The target is ferrous iron transport protein A from Pseudomonadota.

Target sequence: MKTTLKEFAVGDNGRVLGFQGGGGTYRRKLLSMGITPGVALEVVRVAPLGDPVEIRVRGTSVSLRRDEAAVLEVERI

Starting nanobody, numbered sequentially along its chain: QLQLVESGGGLVQAGGSMRLSCAASRNDGILFMGWHRQAPGKQRELVAKIGLVKIDYADSVKGRFTISRDNTKNTVYLQMNSLKVEDTAVYYCAAREFDSPGLYWGQGTQVTVSS

Predicted complex (target, then binder):
């Protein structure tokens, strides 16, 4: 089911489905970091206030601010 | 493509222990690995999953089974203690890669627990 990373806890796995509303200004940045439709990820850290969230995508860890994470459409896997 | 090879299955008495191994054909690109099982007439169910930072177990095996991973050998293990007849099933290794559309599966190994 489609959801966002705000529903994810440390250790949860997801698959990127796309970008909410096309992703706006964040789309190009997210794509350049390897966050592309079809890729699987794991949440590896969430800061105390829920921002930033750190995910592992392929061979890299990526820290996403709340507004960056909010544009990602994901499904739990 | 990624290949998974299970070993270690067989016949064991109830209350006994058994260790399963699953070797993956490569070191990189794997997000998580795990074990599923399918008993006769039942659907395949998750037993244990080991990701980058978290391990999950089915409620029915918590405290009895332990999953571990040796990344230097691309191998995941399932230590099964206090085995019950209800644990009888074909056990399948599974893995998810970052860029794959789904899970890769092994051929399965039979575990039979006799009373």

All structures and all shifts in binding described here come from computation, not from experiment.

The first candidate makes the change D99->T in the nanobody's CDR3, and predicted binding is weaker. D99 forms a salt bridge with R58, in a loop of the target. Threonine is shorter and uncharged, so it cannot keep that pairing, which probably explains why the model finds no reliable pose. The starting design remains the baseline.

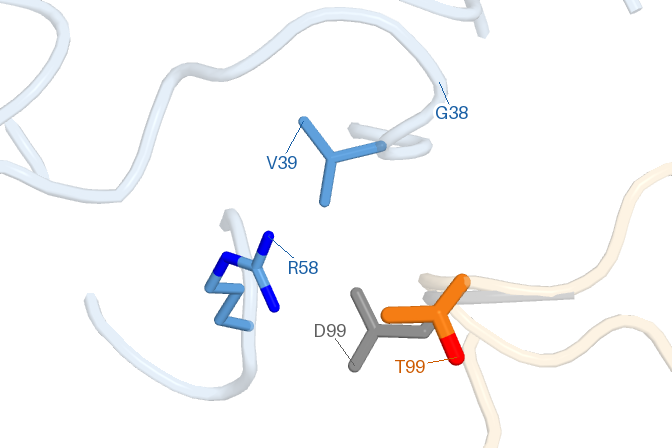
D99->T beside target G38, V39 and R58, with the old side chain in gray, the new one in orange and target residues in blue. The close-ups each come from a single predicted structure, whose polar contacts are dashed; a bond that most other predictions lack is treated as absent in the text.

Next door, F98->M makes the modelled interface deteriorate sharply. F98 shares a backbone hydrogen bond with target A40 and rests against target R56, V57 and R58. The methionine version cannot be placed with confidence. Methionine is also hydrophobic, but a flexible chain may be a poor substitute for a flat ring on this surface.

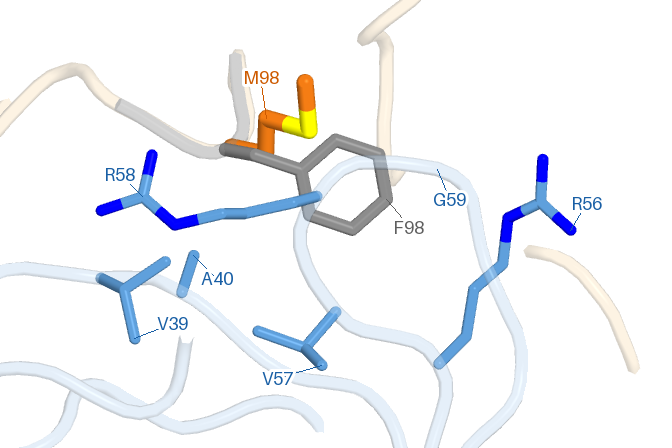
F98->M among target A40, R56, V57 and R58.

Combining V53->I in CDR2 with D99->T gives much weaker predicted binding. V53 hydrogen bonds through its backbone to target E42 and leans on target V44, both in a strand. The new contacts are uncertain, but the pair fares worse than D99->T alone, which suggests that the bulkier isoleucine adds a penalty of its own.

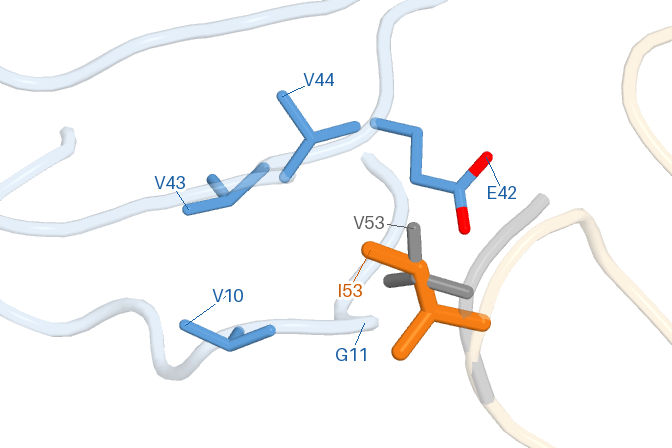
V53->I near target E42, V43 and V44.

A candidate with two CDR3 changes, R96->F and F98->Y, has a far poorer modelled interface. In the baseline, R96 touches target I77 and sits near the like charge of target R15, while F98 lies along target R56 to R58. The changes remove a charge and add a hydroxyl. With no dependable pose, and neither change isolated, the blame cannot be divided.

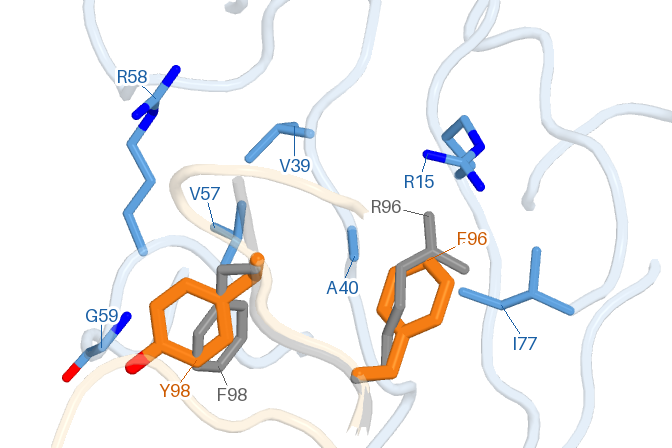
R96->F and F98->Y with target R15, A40, R58 and I77.

With V53->G, predicted binding falls steeply. Glycine could in principle keep the backbone bond to target E42, but it has no side chain to offer target V44, and the model settles on no clear arrangement. Lost packing and a more flexible CDR2 are both plausible causes.

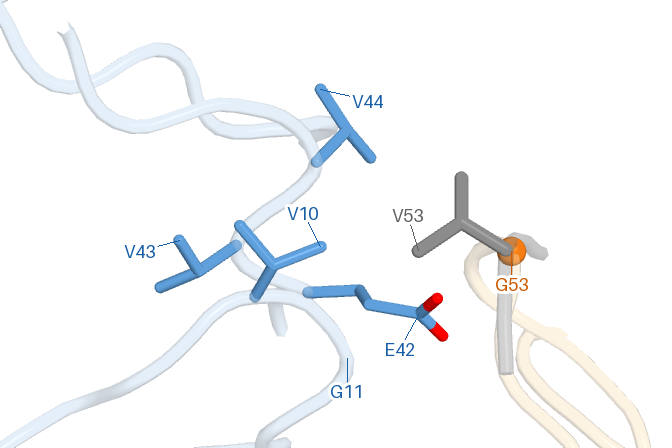
V53->G laid onto the earlier design's pose, near target E42 and V44.

At the same position, V53->A improves the modelled interface. Alanine keeps both the backbone bond to target E42 and the contact with target V44, so the contacts alone do not explain the gain. Taken with the glycine and isoleucine candidates, the result suggests that a methyl group is enough to meet V44 and that extra bulk is unhelpful. This candidate becomes the baseline, carrying A53 forward.

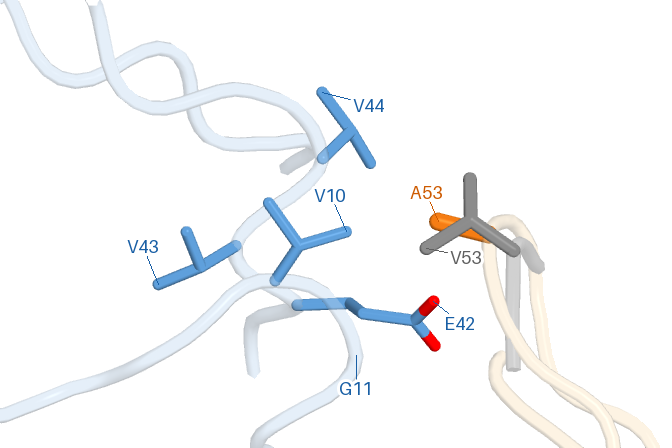
V53->A beside target E42, V43 and V44.

Pairing A53->G with F98->Y leaves predicted binding much weaker than in the new baseline. The first change removes the methyl that meets target V44, and the second extends the ring lying against target R56 to R58. No trustworthy pose emerges. Glycine at 53 is already damaging by itself, so this result says little about tyrosine.

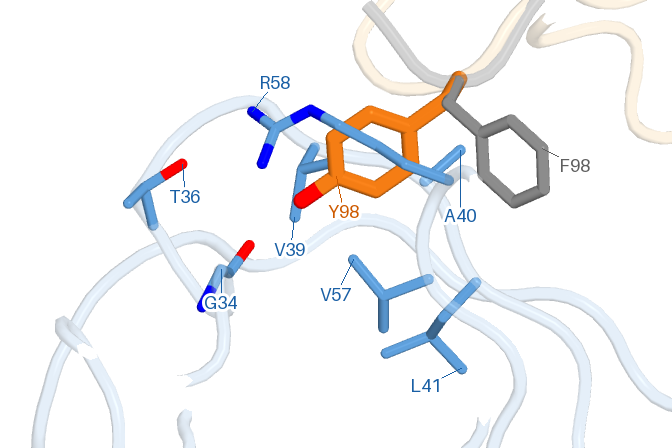
F98->Y laid onto the earlier design's pose, near target A40, L41, V57 and R58.

The next candidate joins L31->F in CDR1 to R96->F, and the modelled interface deteriorates badly. In the baseline, L31 nestles against the target's strand residues N13, A40 and L41, while R96 is still close to target R15. A phenyl ring might crowd the leucine's site, but the new geometry is unresolved and either change could be responsible.

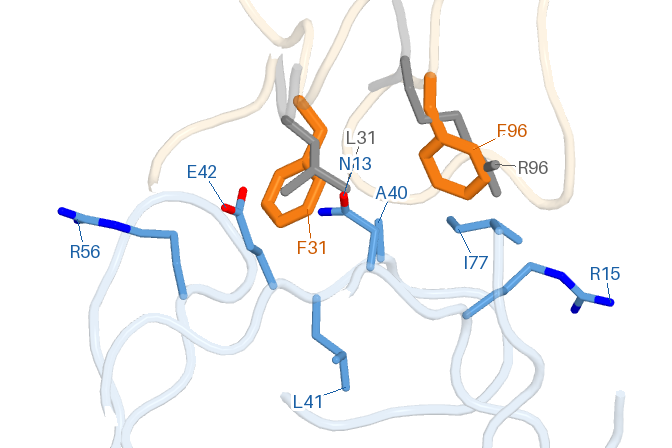
L31->F and R96->F with target N13, R15, A40, L41 and I77.

F98->Q greatly weakens predicted binding. A flexible, polar side chain replaces the ring that covers target R56, V57 and R58, and the nanobody no longer docks convincingly. Methionine and glutamine differ in polarity yet both do badly, which points to the aromatic ring as the useful feature.

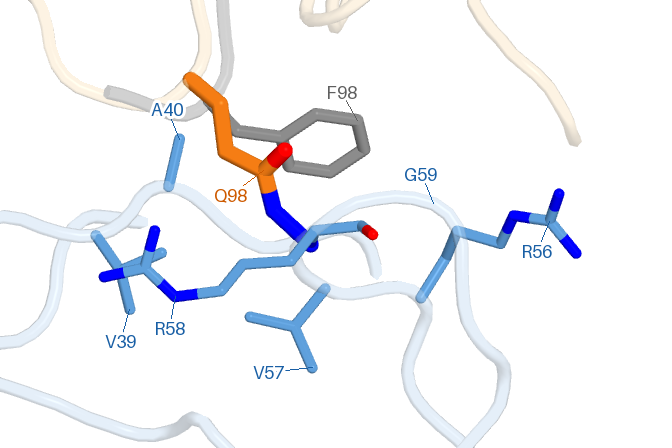
F98->Q among target A40, R56, V57 and R58.

Back in CDR2, L52->H makes the modelled interface deteriorate. L52 bonds through its backbone to target E42 and presses against target E42 and R56. Histidine keeps the bond and the R56 contact but trades packing against E42 for target V44, while the nanobody's F98 picks up target G59. These shifts do not clearly explain the loss, though a rigid, polar ring may fit less well than leucine.

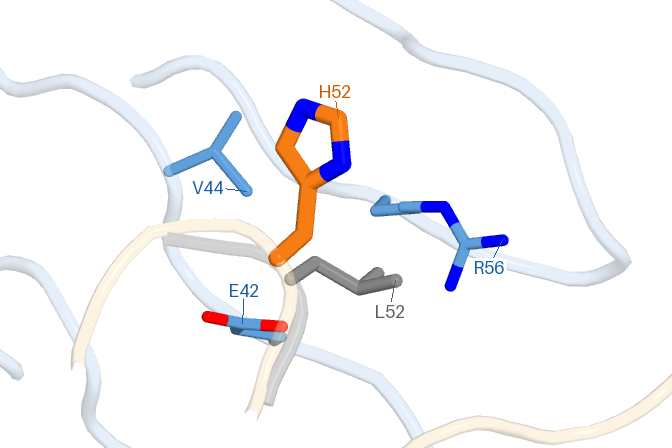
L52->H beside target E42, V44 and R56.

When R96->T is tried alone, predicted binding is far weaker. R96 lies near target R15, so removing its positive charge might be expected to relieve repulsion, yet the model loses its hold on the pose. The contacts do not account for this. Arginine may help to shape CDR3, though that is conjecture.

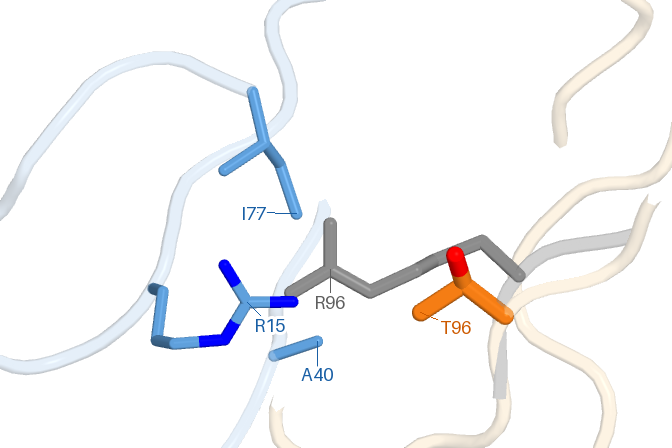
R96->T near target R15, A40 and I77.

Together, G51->K and D99->Q cause a large deterioration in the modelled interface. G51, in CDR2, only grazes target E42, and D99 pairs with target R58. Lysine could in theory attract E42, but there is no reliable structure to show it doing so. The missing charge at 99 is a likely contributor, and the effect of lysine cannot be separated from it.

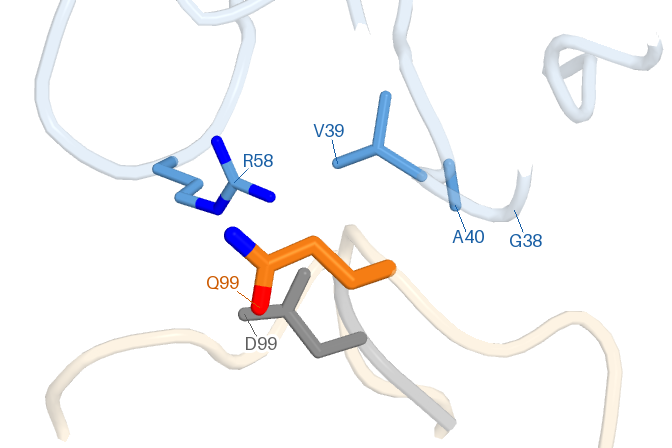
D99->Q laid onto the earlier design's pose, near target V39, A40 and R58.

The single change D99->I makes predicted binding much weaker. Isoleucine puts a hydrocarbon where a carboxylate meets target R58, and the placement of the nanobody becomes uncertain. Every candidate that neutralizes position 99 loses ground, which supports the inference that the salt bridge matters.

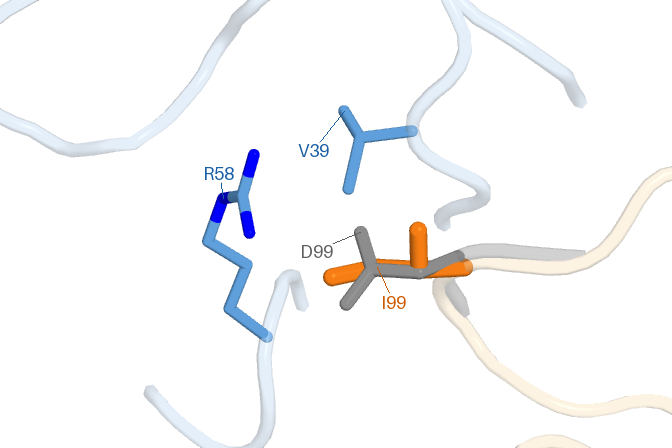
D99->I beside target V39 and R58.

With L52->N, the modelled interface deteriorates severely. Leucine supplies a nonpolar surface against target E42 and R56, whose charged tips sit on hydrocarbon stems. Asparagine is similarly branched but smaller and polar, and it yields no convincing complex. Alongside histidine, it suggests that this position favors hydrophobic packing despite its charged neighbors.

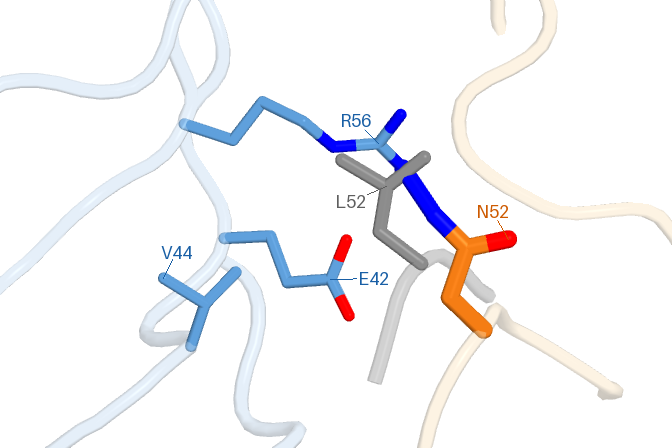
L52->N with target E42, V44 and R56.

Another candidate carries R96->M, and its predicted binding is far weaker. Methionine retains much of arginine's length without placing a charge near target R15, but it gives no well-defined pose. Since threonine also does badly, neither a short nor a long neutral side chain appears to replace whatever arginine contributes.

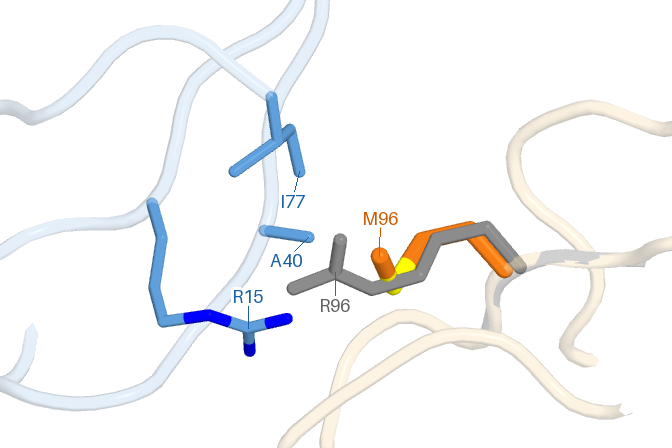
R96->M near target R15, A40 and I77.

Making L31->G and R96->F together leaves the modelled interface much poorer. Glycine removes the side chain that meets target N13, A40 and L41, and phenylalanine replaces the arginine near target R15. The resulting contacts cannot be read with confidence. Other replacements of R96 are harmful on their own, so the cost of losing L31 remains unknown.

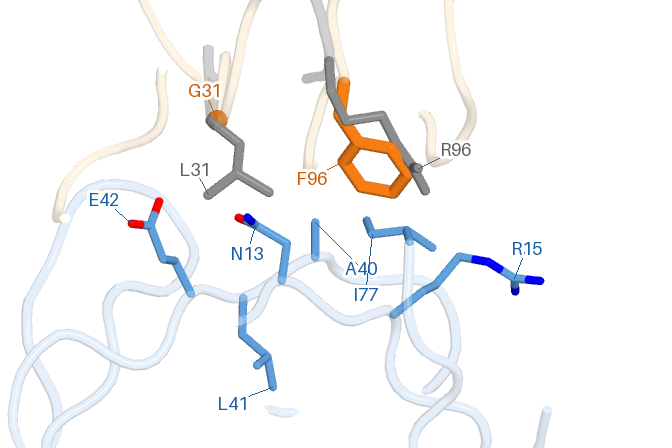
L31->G and R96->F among target N13, R15, A40, L41 and I77.

Combining K54->R in CDR2 with F98->Y makes predicted binding much stronger. K54 simply rests against target G11. Arginine keeps that contact and adds a hydrogen bond to the backbone of target V10 and a salt bridge with target D12, as suits a guanidinium group that can engage several partners. Y98 preserves the backbone bond with target A40 and the packing along target R56 to R58. It also reaches target G59 and hydrogen bonds to its backbone, presumably through the added hydroxyl.

Both residues gain contacts, but neither change is tested alone, so the credit belongs to the pair. The earlier losses with Y98 may well stem from its companions, F96 and G53. R54 and Y98 now join A53 in the baseline.

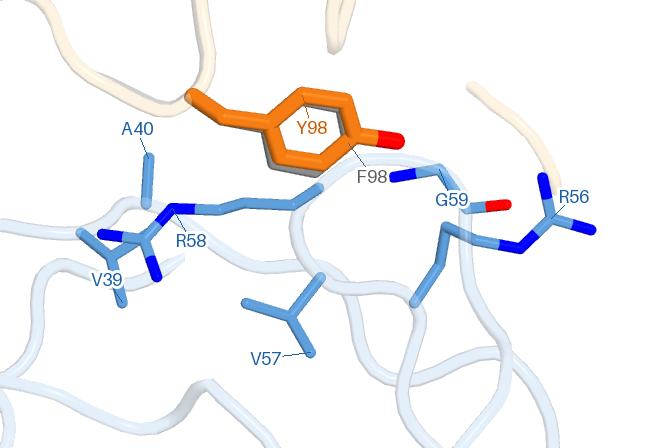
F98->Y among target A40, R56, V57, R58 and G59.

Further along CDR3, S100->G with L103->F gives weaker predicted binding. Neither position makes a lasting contact with the target before or after the changes, so the contacts offer no explanation. An indirect effect on the shape of the loop is possible. The baseline keeps S100 and L103.

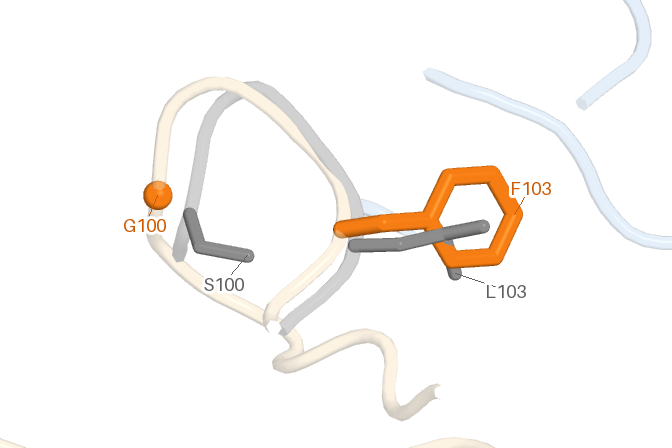
S100->G and L103->F, with no target residue close enough to be drawn.

The best design overall carries V53->A, K54->R and F98->Y. Its predicted binding is much stronger than that of the starting nanobody, and its interface is modelled with moderate confidence.

Final sequence: QLQLVESGGGLVQAGGSMRLSCAASRNDGILFMGWHRQAPGKQRELVAKIGLARIDYADSVKGRFTISRDNTKNTVYLQMNSLKVEDTAVYYCAAREYDSPGLYWGQGTQVTVSS

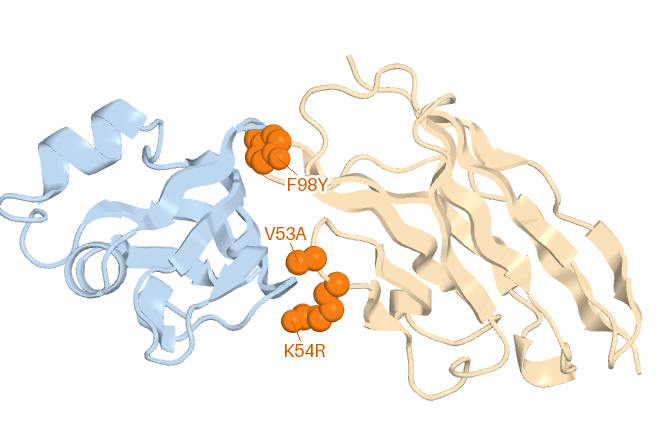
The whole final complex, with the target in pale blue, the nanobody in pale orange and the side chains that differ from the start as orange spheres.

Against this target, the predictions favor a binder that holds the strand from A40 to V44 with backbone hydrogen bonds and adds polar side-chain contacts on either side. In CDR3, that means an aromatic ring at 98 against target R56 to R58, and aspartate at 99 to pair with target R58. In CDR2, it means hydrophobic leucine at 52 and small alanine at 53, both bonded through their backbones to target E42. The best combination adds arginine at 54, reaching target V10 and D12, together with tyrosine at 98, reaching target G59.

The favored design also retains L31 against target A40 and L41, and F32 and K49 against target N13, although none of these is probed alone. R96, which touches target I77, is worth keeping despite the like charge nearby. The predictions argue against nonaromatic residues at 98, neutral replacements at 96 or 99, polar residues at 52, and glycine, or probably added bulk, at 53.